Engineer: The target is an OmpR/PhoB-type domain-containing protein from an Actinomycetes bacterium.

Target sequence: MQMDLSQHTFTIDGKTVALTNTEFQFLQLLMENPQRVFSRNQILEAIGVMKGLGTDHIVDSHASRLRTKIRANGGPEVIAVIRSVGFRLADPLPTEV

Starting minibinder: LKEVERKIKKVEKIASELKKRKNKLDPNDPKQRKKYKRYKFWFQMYMIVLNRLKQQLAILKKLAKLFFHN

In silico complex, binder last:
């Protein structure tokens, strides 16, 4: 098991949250293009997973684990699901007055 | 190389705005605390991404230098 070298850690309210490299790569892809909706295939390509049989659930599983890890420690919603299209970043800079 | 530089500029701009919004909020005011924590979280995350991109750029520049050495 690859521990510190394959994980990205940060804190939420003094609590340590660790994402796998793949989970962080998923989030980073969205963060680099916060207004773009990425399809599951585009996400698989970006995180280095070959498209094949049974790969459709990989993105959903990563999104679920990533969201749960952050939310469980008091963090915000980070991923928006766009039905039948894919995923995008939950808006970090909402336009509010 | 150019792609990474473009990503760095975009990420820096977002991080700067997050820092500005975070710094305008009072973390000790219960009405502002949730929004403050949200901007703090995103600022932290964007700084991690920025550091990763800068490390990538430094590696790419070092490799380019080695290929053109002497």
């Amino acid at each position: 098991m690859q521990m510190d070298l394959s994980q990205h850690t940060f804190t939420i309210d003094g609590k340590t949250v660790a994402l796998t490299n793949t989970e962080f790569q998923f989030l980073q892809l969205l963060m680099e293009n916060p207004q773009r909706v990425f399809s599951r295939n585009q996400i698989l390509e970006a995180i280095g997973v070959m498209k094949g049989l049974g790969t459709d659930h990989i993105v959903d599983s990563h999104a679920s684990r990533l969201r749960t890890k952050i939310r469980a420690n008091g963090g915000p919603e980070v991923i928006a699901v766009i039905r039948s299209v894919g995923f995008r970043l939950a808006d970090p800079l909402p336009t509010e007055v | 190389l150019k792609e990474v530089e473009r990503k760095i500029k975009k990420v820096e701009k977002i991080a700067s705005e997050l820092k500005k919004r975070k710094n305008k909020l009072d973390p000790n005011d219960p009405k502002q605390r949730k929004k403050y924590k949200r901007y703090k979280f995103w600022f932290q995350m964007y700084m991690i991404v920025l550091n990763r991109l800068k490390q990538q750029l430094a590696i790419l520049k070092k490799l380019a230098k080695l290929f053109f050495h002497n």

Nothing here is measured; all structures and effects on binding are model predictions.

The first mutant changes the binder by Glu12→Lys, Leu25→Tyr and Ile48→Leu. What is the predicted effect on binding?

Analyst: Improvement, so this becomes the baseline. Leu48 keeps isoleucine's contact with target Phe24 and adds Phe10. Tyr25 makes a new hydrogen bond to target Glu96, which also gains a salt bridge from binder Lys24. Position 12 stays out of steady contact. Either patch could supply the gain.

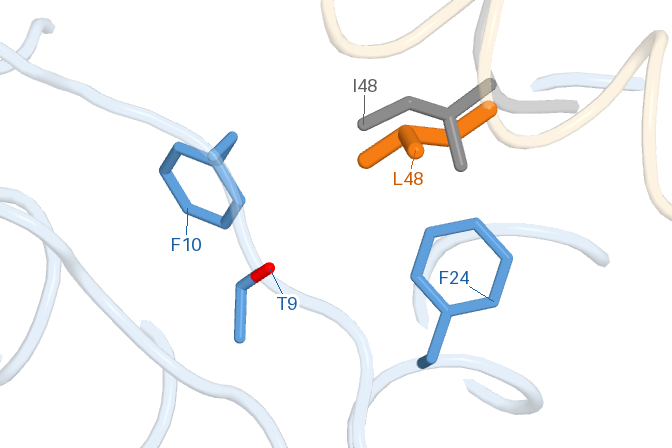
Ile48→Leu near target Phe10 and Phe24, with the old side chain gray, the new one orange and target residues blue. Each close-up shows one of several predicted models, with close polar atoms joined by dashes; the discussion ignores those that don't recur across predictions.

Engineer: Are Arg21→Lys, Lys37→Asn, Phe41→Lys and Trp42→Lys together predicted to be enhancing, neutral or detrimental?

Analyst: Strongly detrimental, with no reliable placement of the binder. In the baseline, Phe41 nestles among target Phe10, Ile12, Ile70, Pro76 and Val78, while Trp42 covers Met31, Val78, Leu89 and Pro92. Charged lysines probably suit that greasy surface poorly, though Lys37's salt bridge to target Asp13 is also sacrificed.

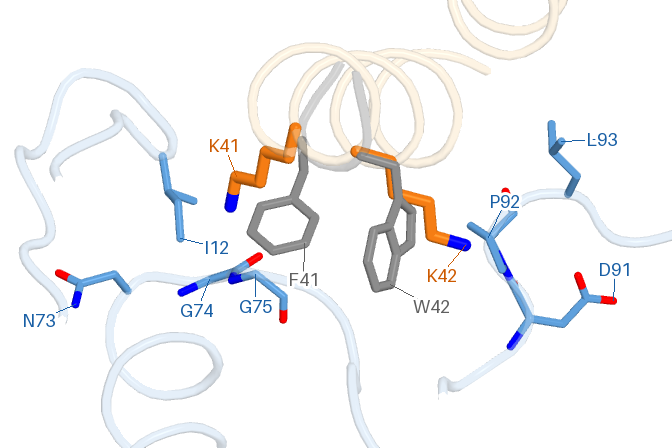
Trp42→Lys and Phe41→Lys, overlaid on the baseline pose, near target Ile12, Pro92 and Leu93.

Engineer: Briefly, how are Met45→Ser, Val49→Ile, Arg52→Met and Leu53→Val expected to change binding?

Analyst: They erode it. Ser45 still meets target Phe10 and Met31, but offers little nonpolar surface. Ile49 loses target Phe24, and Met52 cannot make arginine's hydrogen bonds to target His8, Asn21 and Gln28. Position 53 remains peripheral. Thinner hydrophobic packing is a plausible cause.

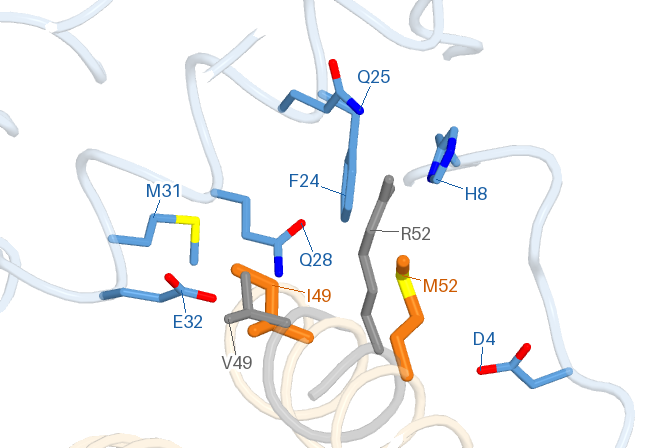
Arg52→Met and Val49→Ile near target His8, Phe24, Gln28 and Met31.

Engineer: What is the predicted consequence of Lys10→Arg, Gln44→Asp and Met45→Leu?

Analyst: Essentially none, so the baseline stays. Leu45 adds target Leu27 to methionine's contacts with Phe10 and Met31. Meanwhile, Asp44 drops a hydrogen bond to the backbone of target Thr11, and Arg10 drops one to target Asn33. Gains and losses may cancel.

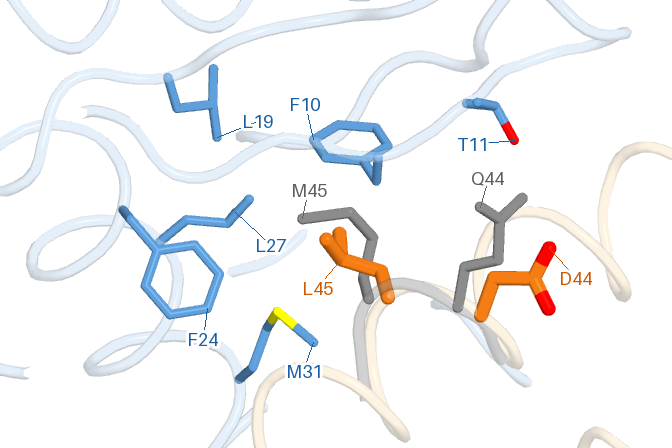
Met45→Leu and Gln44→Asp near target Phe10, Thr11, Leu27 and Met31.

Engineer: How would you classify Leu18→Tyr, Lys37→His, Trp42→Leu and Tyr46→Asp for predicted affinity?

Analyst: Very detrimental. Tyr18 leaves leucine's place against target Pro92 and Leu93, and His37 loses the Asp13 salt bridge. The smaller Leu42 no longer reaches target Val78 or Pro92. Asp46 gives up a hydrogen bond to the backbone of target Met31 and puts charge beside its nonpolar side chain.

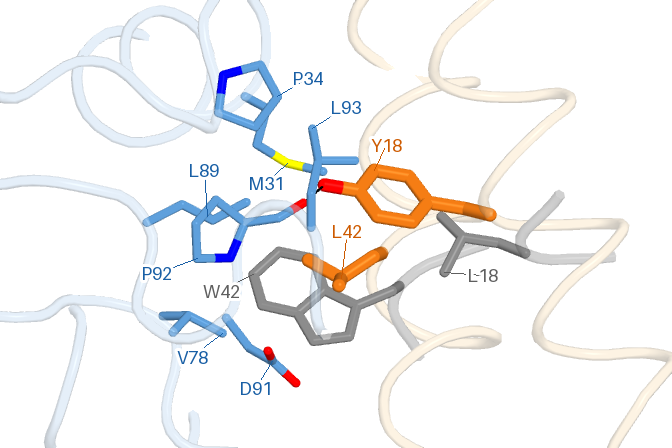
Trp42→Leu and Leu18→Tyr near target Met31, Val78, Leu89 and Pro92.

Engineer: What should Lys10→Gln, Arg21→Met and Leu48→Met do to binding?

Analyst: They are predicted to weaken it. Met48 keeps leucine's partners and adds target His8, so the trouble may lie elsewhere. Gln10 loses the bond to target Asn33. Met21 only grazes target Pro94, whereas arginine bonds to that backbone and lies against Leu93 and Glu96.

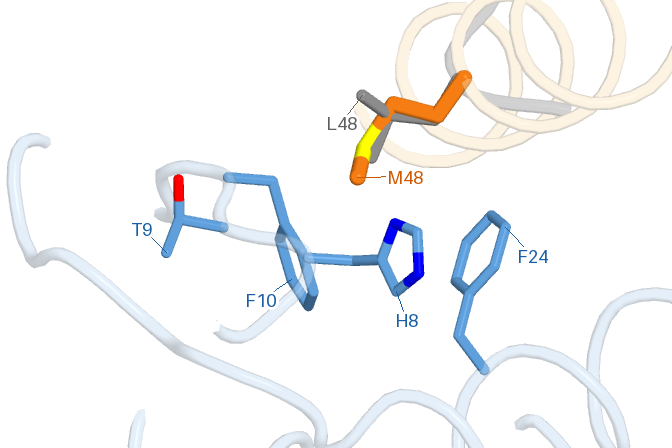
Leu48→Met near target His8, Phe10 and Phe24.

Engineer: Give me a verdict on the prediction on Leu1→Met, Gln44→Asp, Met45→Leu and Arg52→His.

Analyst: Improvement, and all these edits enter the baseline. Leu45 again reaches target Leu27, while Asp44 merely brushes Thr11. His52 stays against target Phe24 without arginine's hydrogen bonds, so those appear dispensable. Position 1 has no stable contact either way. The same edits at 44 and 45 were neutral alongside Lys10→Arg, so keeping Lys10 or adding His52 or Met1 may matter; the contacts don't settle it.

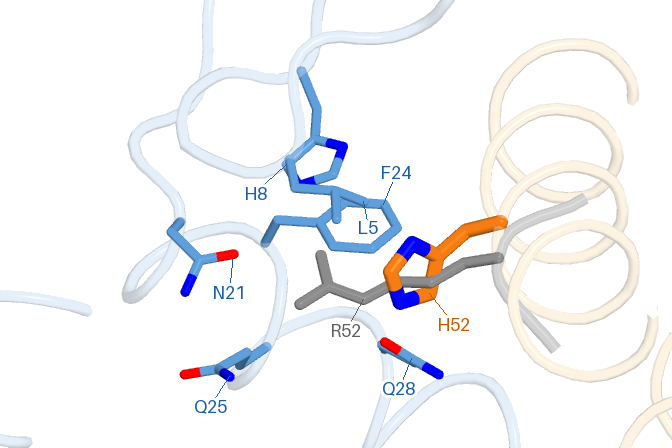
Arg52→His near target His8, Asn21, Phe24 and Gln28.

Engineer: Where do Lys7→Glu, Leu18→Ser and Phe41→Leu fall: enhancing, neutral or detrimental?

Analyst: Severely detrimental in the prediction, which finds no trustworthy pose. Glu7 would put a negative charge where lysine pairs with target Glu32. Ser18 removes nonpolar cover from target Pro92 and Leu93, and Leu41 may underfill the space around target Ile12 and Pro76.

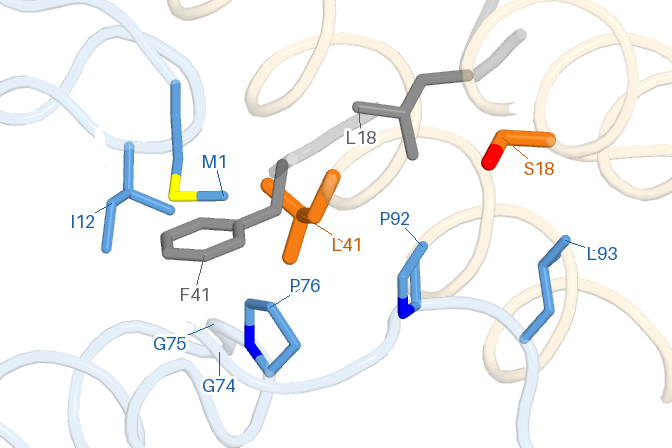
Phe41→Leu and Leu18→Ser near target Ile12, Pro76, Pro92 and Leu93.

Engineer: What is expected of Lys7→Tyr, Phe41→Trp and Val49→Tyr?

Analyst: Much weaker binding. Tyr7 touches target Glu32 but cannot form the salt bridge. Trp41 trades target Phe10 for Gly75, and Tyr49 leaves Phe24 while hydrogen bonding to Glu32. Binder Lys37 also loses target Asp13. The larger rings may keep the binder's second helix from seating properly.

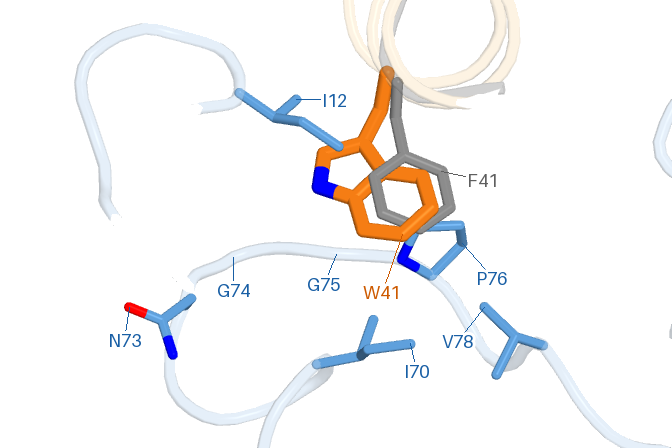
Phe41→Trp near target Ile12, Ile70, Gly75 and Pro76.

Engineer: What binding change is predicted for Glu17→Ala, Leu48→Lys and His52→Thr?

Analyst: Next to none, and the baseline stands. Ala17 still touches target Leu93. Lys48 preserves leucine's contacts with target His8 and Phe24, presumably through its hydrocarbon stem, and adds a hydrogen bond to the Thr9 backbone. Thr52 largely lets go of target Phe24. These positions seem to have some latitude.

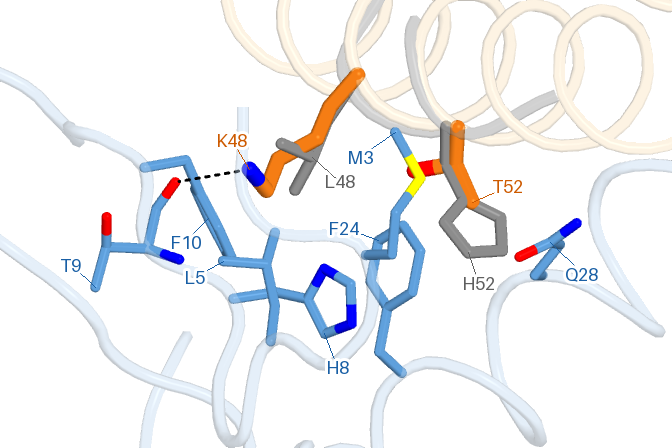
Leu48→Lys and His52→Thr near target His8, Thr9 and Phe24.

Engineer: Classify the computed effect of Glu17→Met, Lys24→His and Leu45→Trp.

Analyst: Strongly detrimental. Trp45 reaches target Leu19 and Ile70 but loses Met31, suggesting an awkward fit for its bulk. His24 forfeits the salt bridge to target Glu96. Met17 moves from target Leu93 to Pro94 and Val97, while binder Arg21 loses its bond to the Pro94 backbone.

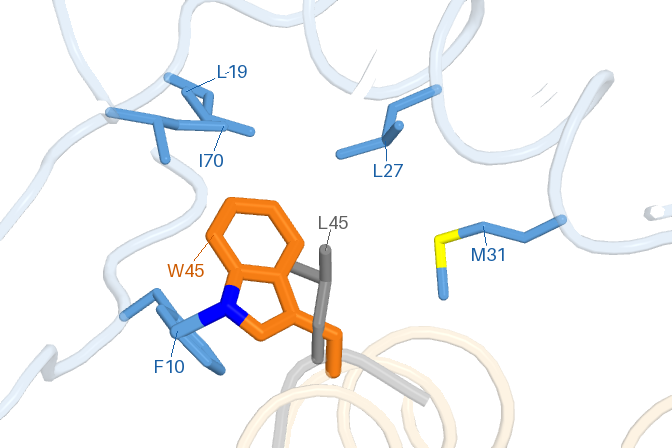
Leu45→Trp near target Phe10, Leu19, Met31 and Ile70.

Engineer: How does predicted binding respond to Lys10→Arg, Tyr46→Met and Leu53→Pro?

Analyst: It falls sharply. Met46 still touches target Met31, but loses tyrosine's hydrogen bond to that backbone and its contact with Leu89. Arg10 lets go of target Asn33. Leu53 contributes little contact, but proline there could disrupt the binder's helix.

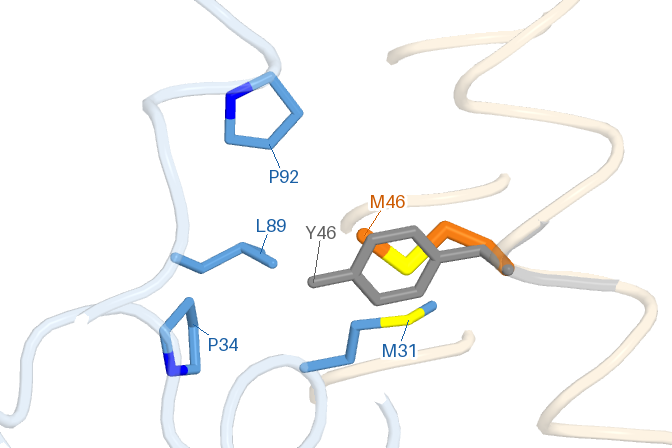
Tyr46→Met near target Met31 and Leu89.

Engineer: And the forecast for Tyr39→Asn, Trp42→Met, Leu45→Phe and Leu48→Ser?

Analyst: Decline, and a large one. Asn39 loses tyrosine's hydrogen bond to target Glu96, Met42 loses Val78, and Ser48 swaps His8 and Phe24 for Phe10. Phe45 extends to target Ile12, Ile70 and Val78, but that wider reach does not rescue the mutant.

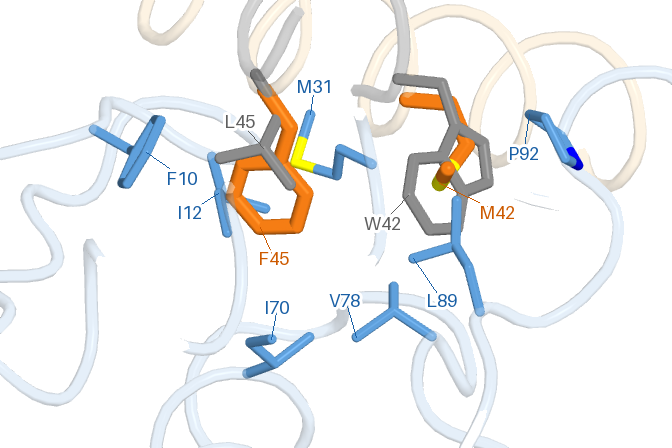
Leu45→Phe and Trp42→Met near target Phe10, Ile70, Val78 and Leu89.

Engineer: Which category is predicted for Lys10→Glu, Arg21→Lys, Phe41→Lys and Asn51→Leu?

Analyst: Detrimental, by a wide margin. Lys41 abandons target Phe10, Ile70 and Val78 and bonds to the Gly74 backbone, as though steering its charge away from the hydrophobic pocket. Glu10 loses target Asn33. Lys21 pairs with target Glu96 but loses the Pro94 backbone bond. Position 51 remains unengaged.

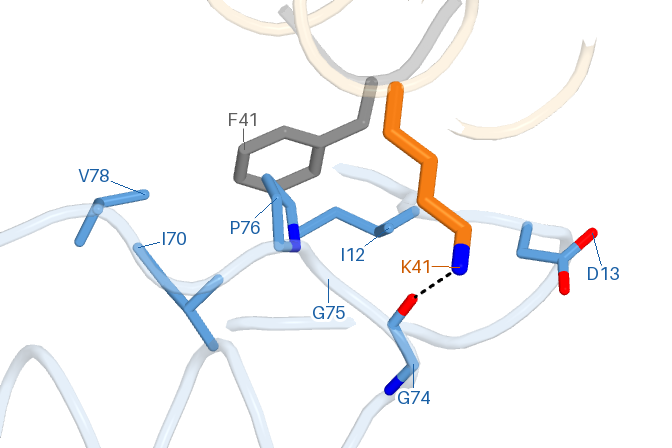
Phe41→Lys near target Ile12, Ile70, Gly74 and Val78.

Engineer: Sum up the expected effect of Lys7→Asn, Glu17→Tyr and Val49→Glu.

Analyst: They reduce binding. Asn7 gives up the salt bridge to target Glu32, and Glu49 brings a like charge close to that same residue while losing Phe24 and Met31. Repulsion probably contributes. Tyr17 also shifts from target Leu93 to Pro94.

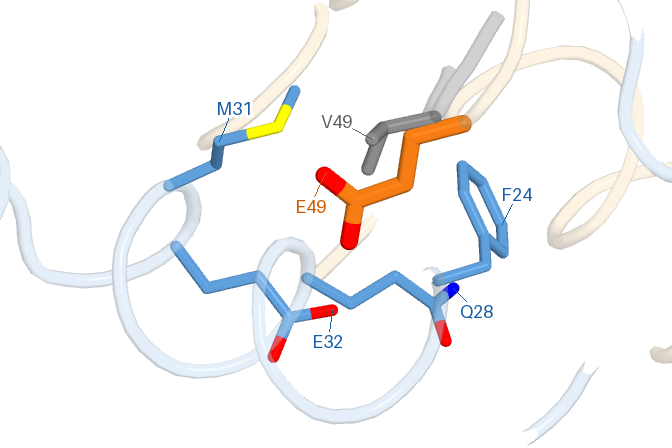
Val49→Glu near target Phe24, Met31 and Glu32.

Engineer: What is the modelled consequence of Leu18→Asn, Phe41→Tyr and Tyr46→Val?

Analyst: A steep decline, leaving no dependable binding arrangement. Tyr41 would bring a hydroxyl into a nonpolar pocket, Asn18 is polar where leucine meets target Pro92 and Leu93, and Val46 cannot make tyrosine's bond to target Met31. Any of these could be responsible.

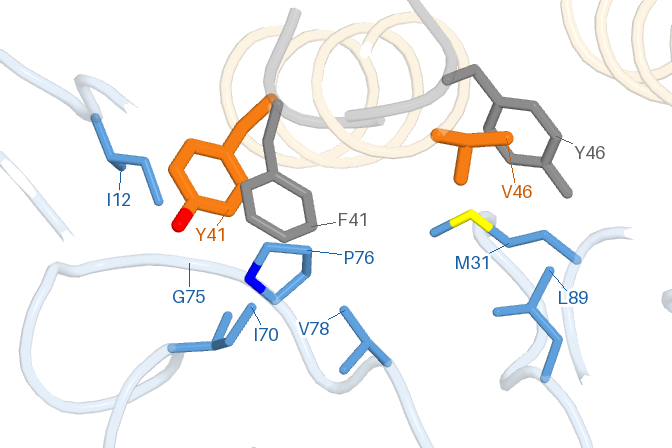
Phe41→Tyr and Tyr46→Val near target Ile12, Met31, Ile70 and Leu89.

Engineer: Do Tyr46→Leu, Leu48→Val and Val49→Thr come out enhancing, neutral or detrimental?

Analyst: Heavily detrimental to predicted affinity. Leu46 loses target Leu89 and the Met31 backbone bond. Val48 loses target His8, and the more polar Thr49 keeps only Gln28, releasing Phe24 and Met31. Each edit looks mild, but together they appear to strip the hydrophobic face.

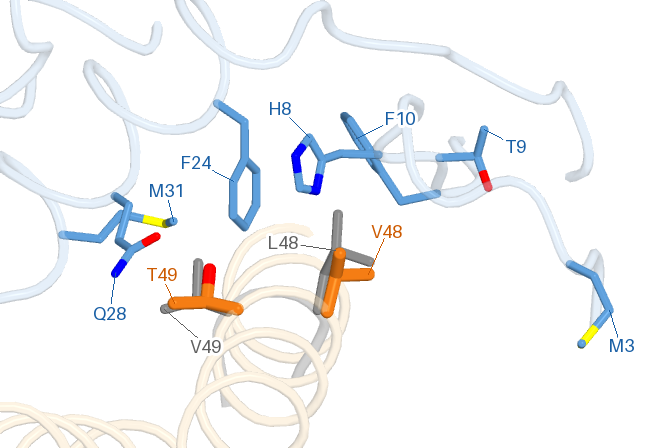
Leu48→Val and Val49→Thr near target His8, Phe24, Gln28 and Met31.

Engineer: How should Lys10→Tyr, Ile14→Leu, Tyr39→Phe and Leu45→Val affect binding?

Analyst: They are expected to erode it, and the binder shifts position. Tyr10 trades the bond to target Asn33 for contact with Pro34, which Leu14 vacates. Phe39 lacks the hydroxyl that held target Glu96, and the shorter Val45 misses Leu27.

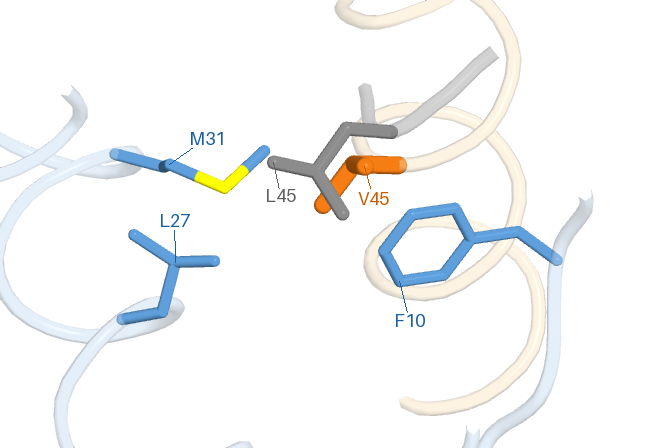
Leu45→Val near target Phe10, Leu27 and Met31.

Engineer: What is predicted for Lys10→Arg, Ile14→Trp, Tyr39→Ser and Leu45→Arg?

Analyst: Decline, a marked one. Arg10 keeps its bond to target Asn33, and Trp14 spreads from Pro34 onto Pro92 and Leu93. However, binder positions 21, 24 and 39 all lose target Glu96. Arg45 loses target Leu27 and sets a charge against Phe10 and Met31, which is likely costly.

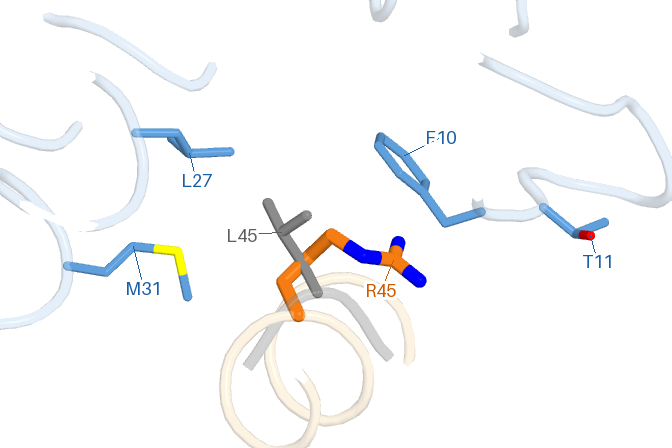
Leu45→Arg near target Phe10, Leu27 and Met31.

Engineer: Which design is best overall?

Analyst: The seventh mutant, carrying Leu1→Met, Glu12→Lys, Leu25→Tyr, Gln44→Asp, Met45→Leu, Ile48→Leu and Arg52→His. Its predicted binding is far better than the starting design's, and its interface is modelled with confidence.

Final sequence: MKEVERKIKKVKKIASELKKRKNKYDPNDPKQRKKYKRYKFWFDLYMLVLNHLKQQLAILKKLAKLFFHN

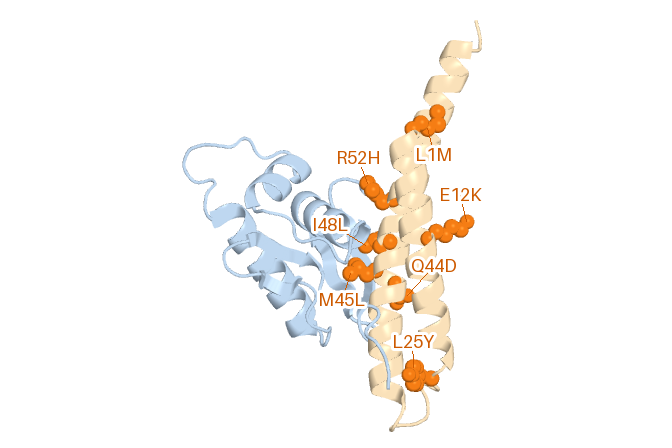
The whole final complex, with the target pale blue, the binder pale orange and side chains that differ from the start as orange spheres.

Engineer: What does this target want from a binder?

Analyst: The predictions favor a well-fitted hydrophobic face on the binder's second helix, though grouped edits make each position's role an inference. Phe41 fills the pocket around target Ile12, Ile70 and Val78, and Trp42 covers Leu89 and Pro92. Tyr46 both contacts target Met31 and bonds to its backbone. Position 45 suits a medium nonpolar side chain, leucine or methionine, and position 49 a compact valine. Position 48 accepts leucine or lysine against target Phe24.

On the first helix, the predictions favor Leu18 against target Pro92 and Leu93, with Arg21 bonding to the Pro94 backbone. Around the rim, they favor lysines at 7, 24 and 37 opposite target Glu32, Glu96 and Asp13, plus hydrogen bonds from Lys10 to Asn33 and from Tyr25 and Tyr39 to Glu96.

They argue against replacing the aromatics at 41, 42 and 46, placing very small, bulky or charged residues at 45, putting acids near target Glu32, or introducing proline into the binding helix.